The target is an antibiotic biosynthesis monooxygenase from Pseudomonadota.

Target sequence: MIEGLGFCVLYRARVHPDKESKYVAAWSRLTLRLRAERGALGSRLHRGGDGLWYAYAQWPSEEARAAAFRLPSVDPAAEAEVVDSIIEYFPEIHLDPVEDHLVPITSPLTM

Starting minibinder sequence: DKEEKKARKKIKKQAKKFIRKYRKKGGDPEAFINIAREFFNYLLDTLPDLAKLFEKITGSYTMFLYTIVKMVRKVLKEEEQ

All structures and binding outcomes here are computed predictions, not measurements.

## Variant 1

What happens if the binder swaps R to A at position 37, N to Q at 41, L to I at 44 and L to M at 65?

Prediction: The complex is strongly destabilized, and no reliable binding arrangement emerges. In the starting design, R37 hydrogen-bonds to the backbone of target F69 and L71 and forms a salt bridge with target E79, which alanine cannot do. Binder N41 and L44 meet target R70, and binder L65 meets target F69. Any of these swaps could contribute, and the starting design remains the running best.

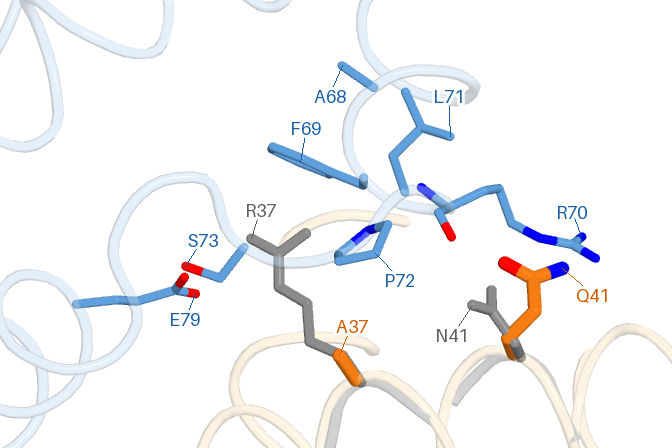
R to A at 37 and N to Q at 41, overlaid on the earlier pose near target F69, R70 and E79, with old side chains gray, new ones orange and target residues blue. Only one of the repeated predictions is pictured each time, with dashes for its possible hydrogen bonds; only those that persist from model to model count as bonds in the text.

## Variant 2

Does it matter if the binder's helix 4 takes K to E at position 70?

Prediction: Stability is about unchanged, and the swap is not kept. The lysine rests against target Y89, while glutamate only grazes target V83 and Y89. Binder Y66 gains a hydrogen bond to target E79 as binder T62 loses one to target R65. The lysine has no salt bridge to lose, which may be why reversing its charge matters little.

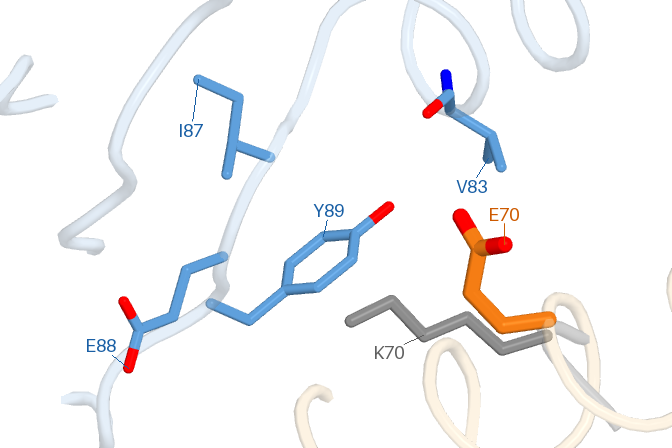
K to E at 70, near target V83 and Y89.

## Variant 3

How does the binder fare with L to I at position 44 and Y to R at 61?

Prediction: The pair destabilizes the complex and is dropped. Isoleucine, branched nearer the backbone than leucine, scarcely reaches target R70. Tyrosine 61 lies against target A66 and F69, but arginine only brushes A66, plausibly a poor match for this nonpolar patch. Binder T62 also loses its hydrogen bond to target E92, and binder M63 leaves target F90 and P91.

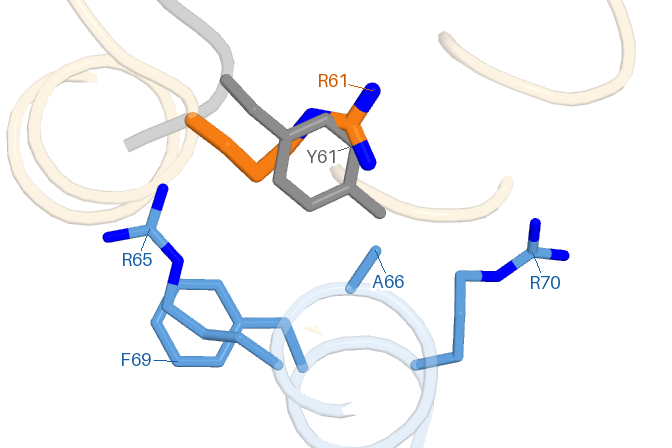
Y to R at 61, near target A66 and F69.

## Variant 4

What follows from F to I at position 32, R to E at 37, D to Y at 45 and Y to N at 66?

Prediction: These swaps greatly destabilize the complex, leaving no trustworthy pose, and none is kept. They remove binder F32's ring from target A80 and V83, binder Y66's ring from target Y89, and binder D45's salt bridge with target R70. They also put an acid where R37 paired with the target's acidic E79. The individual costs cannot be separated.

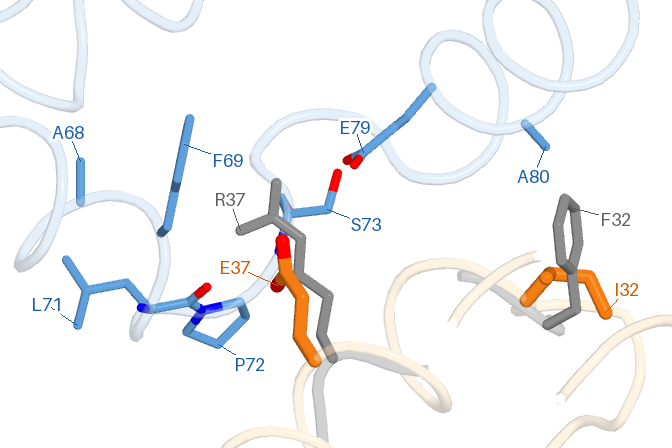
R to E at 37 and F to I at 32, overlaid on the earlier pose near target L71, E79 and A80.

## Variant 5

What about R to A at position 37 together with Y to Q at 61?

Prediction: A large destabilization results, so the running best stands. Alanine 37 makes no lasting contact, giving up the bonds to the target backbone and E79. Glutamine 61 keeps target A66 but loses F69. Binder S60 gains a hydrogen bond to target E92, but binder T62 loses its own, and binder M63 parts from target F90 and P91. Weakening both helices' contacts together may explain the size of the effect.

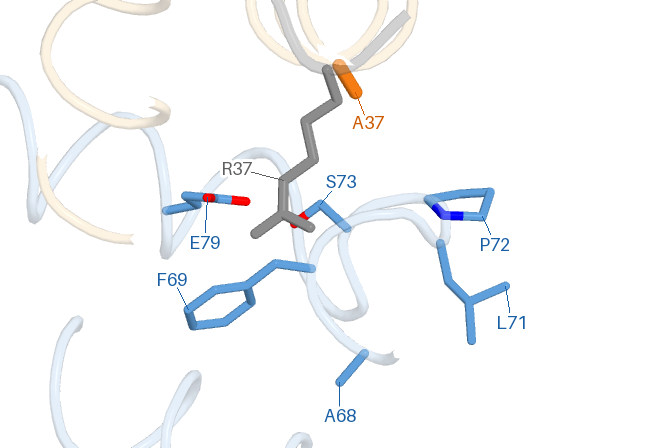
R to A at 37, near target F69, L71 and E79.

## Variant 6

What do F to M at position 32 and R to S at 37 do in helix 2?

Prediction: The complex is about as stable as before, and neither swap is adopted. Methionine loses the ring's hold on target A80 and V83, and serine only skims target L71 and P72. Binder E30 picks up target P76, while binder K70 leaves target Y89. The contacts do not explain why these losses cost so little, but arginine at 37 appears dispensable in this setting.

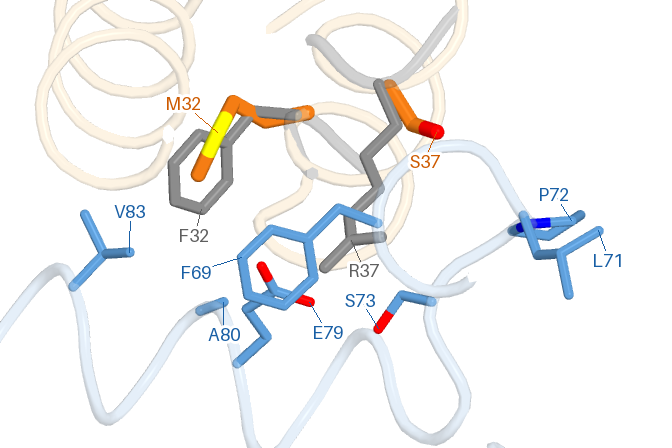
R to S at 37 and F to M at 32, near target L71, P72, A80 and V83.

## Variant 7

What is the effect of T to A at position 62, in helix 4?

Prediction: This swap stabilizes the complex and gives a new running best. Threonine touches target Y11 and hydrogen-bonds to target R65 and E92; alanine instead nestles against target F69. Polar groups must shed water to form such bonds, so their net value can be small. A compact, nonpolar side chain that favors helices may simply fit better. Later variants carry A62.

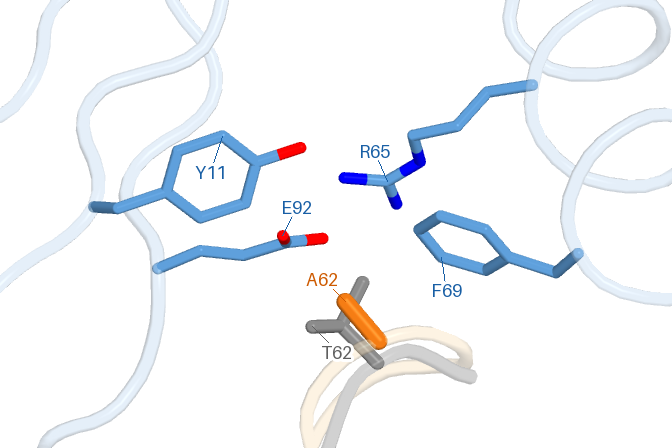
T to A at 62, near target Y11, R65, F69 and E92.

## Variant 8

Next door, what comes of Y to W at position 61?

Prediction: Tryptophan sharply destabilizes the complex and is discarded. It meets target A66 and F69 just as tyrosine does, and binder Y66 gains target V83. However, binder A62 loses target F69, and binder N41 loses a hydrogen bond to target R70. The larger ring may push its neighbors out of place.

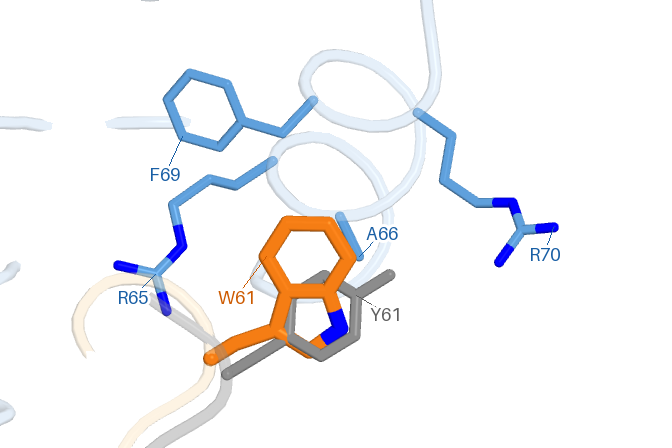
Y to W at 61, near target A66 and F69.

## Variant 9

How does L to M at position 44, in helix 2, compare with the running best?

Prediction: It destabilizes the complex, so leucine stays. Leucine leans on target R70, whereas methionine hardly touches it, much like isoleucine in variant 3. Arginine has a long hydrocarbon stem, and leucine's shape seems better suited to lying against it.

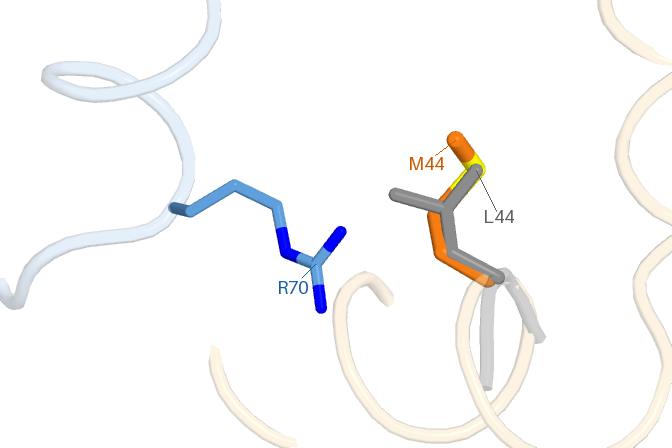
L to M at 44, near target R70.

## Variant 10

One helical turn away, what does N to D at position 41 do?

Prediction: The complex is destabilized, and N41 is retained. Asparagine hydrogen-bonds to both the backbone and side chain of target R70. Aspartate replaces this with a salt bridge, while binder R37 gains target P72 and binder F40 gains target F69. Aspartate cannot donate a hydrogen bond to a backbone carbonyl, and that loss may outweigh the charge pairing.

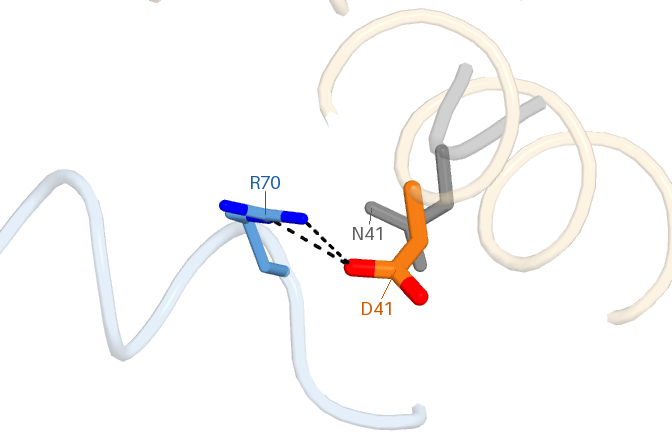
N to D at 41, near target R70.

## Variant 11

Does E to D at position 30, in a binder loop, make a difference?

Prediction: Stability stays essentially level, and the swap is set aside. Glutamate has no consistent target contact, and aspartate makes only a glancing one with target P76. Shortening an acid at the rim probably changes little that matters.

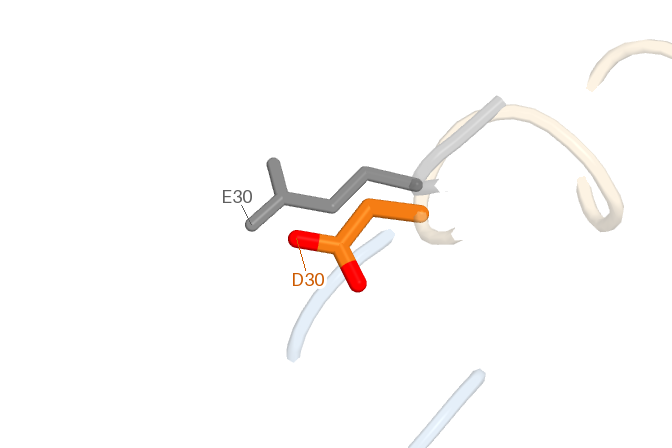
E to D at 30, with no target residue close enough to draw.

## Variant 12

What if the only swap is R to N at position 37?

Prediction: The complex is neither stabilized nor destabilized appreciably, so R37 stays. Asparagine preserves the hydrogen bonds to the backbone of target F69 and L71 but gives up the salt bridge with target E79. Binder S60 also loses touch with target E92. The salt bridge therefore seems to add little.

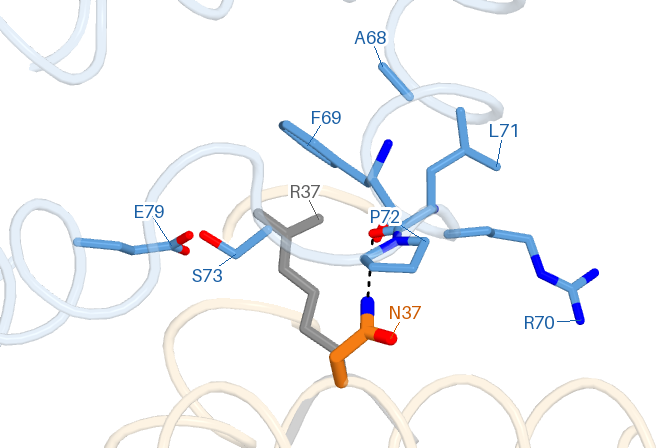
R to N at 37, near target F69, L71 and E79.

## Variant 13

How does helix 4 respond to Y to R at position 66?

Prediction: There is no clear shift in stability, and the running best is unchanged. Both side chains lie against target Y11 and Y89. Arginine's long stem and flat tip can rest on aromatic rings, which may let it stand in for tyrosine.

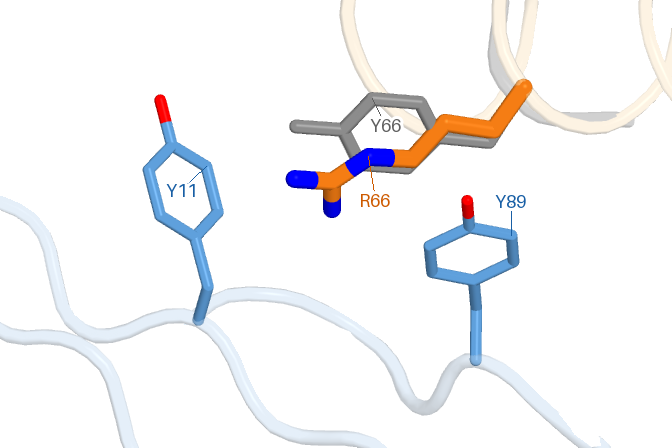
Y to R at 66, near target Y11 and Y89.

## Variant 14

What results from S to G at position 60 and R to K at 73?

Prediction: The pair leaves stability much the same and is not carried forward. Lysine keeps arginine's salt bridge with target D84. Glycine has less contact with target E92 than serine does, but the backbones of binder G59 and A62 now hydrogen-bond to E92, and A62 reaches target Y11. Binder N41 loses its bond to the side chain of target R70, so gains and losses may cancel.

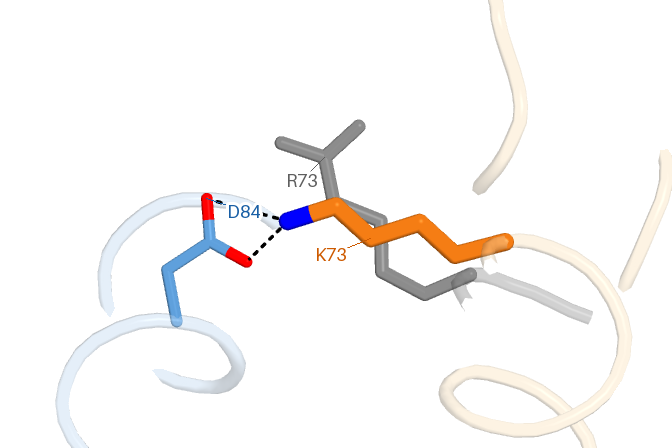
R to K at 73, near target D84.

## Variant 15

And if S to G at position 60 comes with Y to L at 61?

Prediction: Together they stabilize the complex, and both enter the running best. Leucine covers target A66 and F69 as tyrosine did. Glycine again only grazes target E92, while binder G59 bonds to it backbone to backbone. Binder R37 gains target P72 and binder F40 gains target F69, though binder N41 loses its bond to target R70's side chain. Variant 14 hints that glycine is not enough, but leucine is never tried alone. Less bulk beside a more flexible loop may let the binder settle closer.

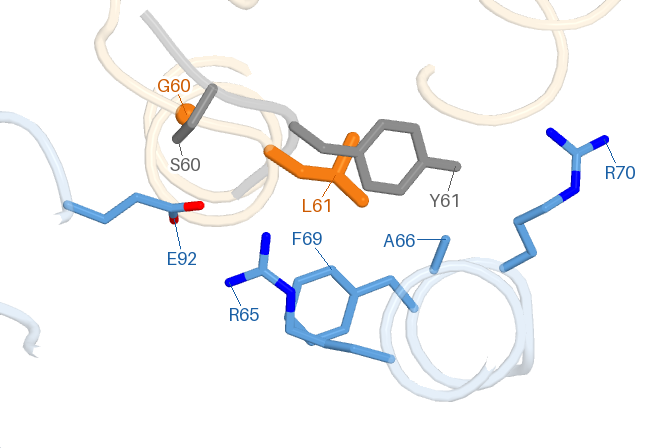
Y to L at 61 and S to G at 60, near target A66, F69 and E92.

## Variant 16

Where do I to L at position 33 and R to E at 37 lead?

Prediction: They destabilize the complex and are left behind. Leucine keeps isoleucine's contacts with target P76, E79 and A80. Glutamate touches target L71 but loses the backbone hydrogen bonds and salt bridge, while binder K70 gains a bond to target V83's backbone. An acid near backbone carbonyls and target E79 is the likelier cause, though it is not isolated.

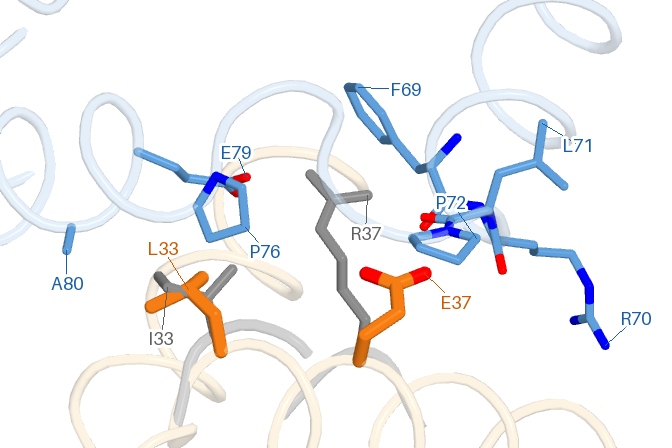
R to E at 37 and I to L at 33, near target L71, P76, E79 and A80.

## Variant 17

What does a charge reversal, E to K at position 38, bring?

Prediction: Stability is virtually unaffected, and E38 remains. Neither side chain holds a contact with the target. Although it adjoins binder position 37, this part of helix 2 probably faces solvent, where either charge is comfortable.

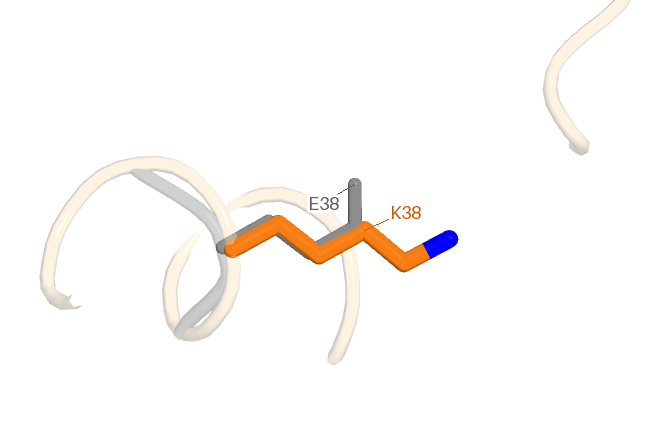
E to K at 38, with no target residue close enough to draw.

## Variant 18

What is the result of A to T at position 31, R to K at 37, M to P at 63 and Y to F at 66?

Prediction: The set stabilizes the complex and becomes the running best, though no single swap can take the credit. Threonine reaches target P76, which alanine did not, as binder I33 lets go of it. Lysine keeps the backbone bonds to target F69 and L71 without the E79 salt bridge.

Proline trades methionine's contacts with target Y11, Y89 and F90 for E92, keeping P91, and may steady the start of helix 4. Binder L61's backbone also bonds to target E92. Phenylalanine loses tyrosine's hydrogen bond to target E79 but adds I86 to V83 and Y89, a largely nonpolar surface.

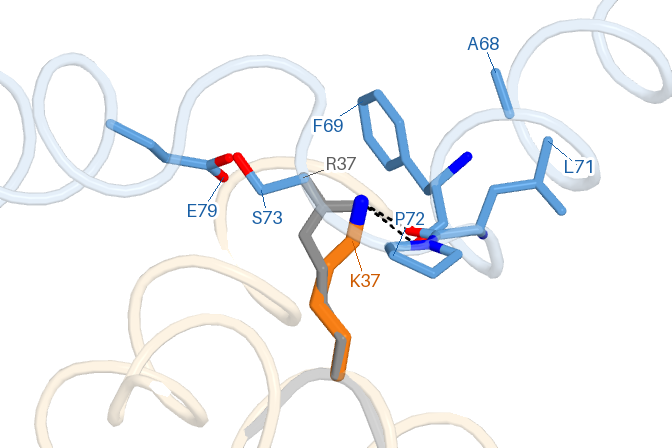
R to K at 37, near target F69, L71 and P72.

## Variant 19

How does helix 4 take L to I at position 61, L to Q at 65, F to L at 66 and R to M at 73?

Prediction: This combination destabilizes the complex and is not kept. Isoleucine still meets target A66 and F69, but the backbone bond to target E92 disappears. Glutamine stays against target F69 and adds a bond to its backbone. Leucine 66 loses target V83, and methionine forfeits the salt bridge with target D84. Contacts around binder positions 30 to 37 also shuffle, so the cause is uncertain.

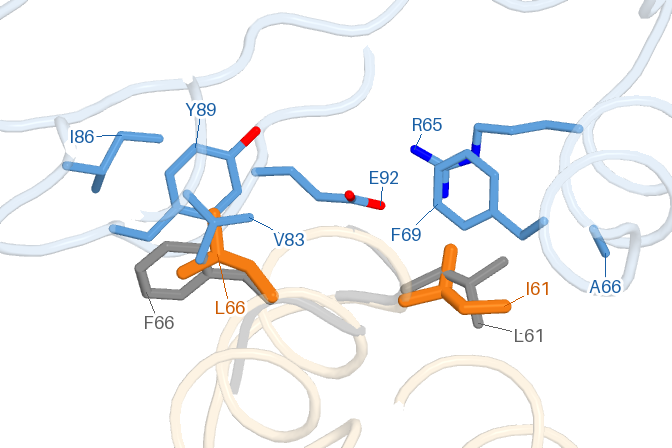
L to I at 61 and F to L at 66, near target A66, F69, V83 and Y89.

## What this target wants

The best design overall is variant 18, which also carries the swaps of variants 7 and 15. It is predicted to form a far more stable complex than the starting design, with a confidently modelled interface.

Final sequence: DKEEKKARKKIKKQAKKFIRKYRKKGGDPETFINIAKEFFNYLLDTLPDLAKLFEKITGGLAPFLFTIVKMVRKVLKEEEQ

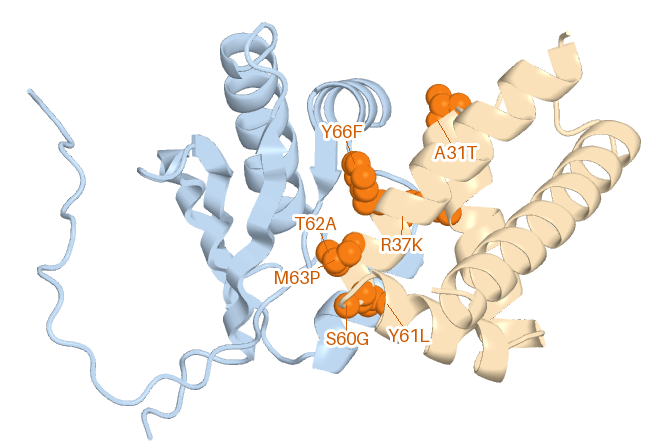
The whole final complex, with the target pale blue, the binder pale orange and side chains that differ from the start as orange spheres.

The predictions favor nonpolar side chains of modest size around target F69: binder L61, A62 and L65, joined by F40. With G60 and P63 alongside, the binder's backbone hydrogen-bonds to target E92. Binder F66 covers target V83, I86 and Y89, although arginine is tolerated there in an earlier design. Binder R73 pairs with target D84, as lysine also can.

On helix 2, the predictions favor N41 and L44 against target R70, with D45 supplying a salt bridge. Position 37 suits a hydrogen-bond donor, such as lysine, arginine or asparagine, facing the backbone of target F69 and L71, though serine is tolerated in one pairing. Binder T31, F32 and I33 line target P76, E79 and A80.

The predictions disfavor tryptophan at binder position 61, aspartate at 41 and methionine at 44. Alanine or glutamate at 37, isoleucine at 44, and arginine or glutamine at 61 also look best avoided, though they appear only alongside other swaps.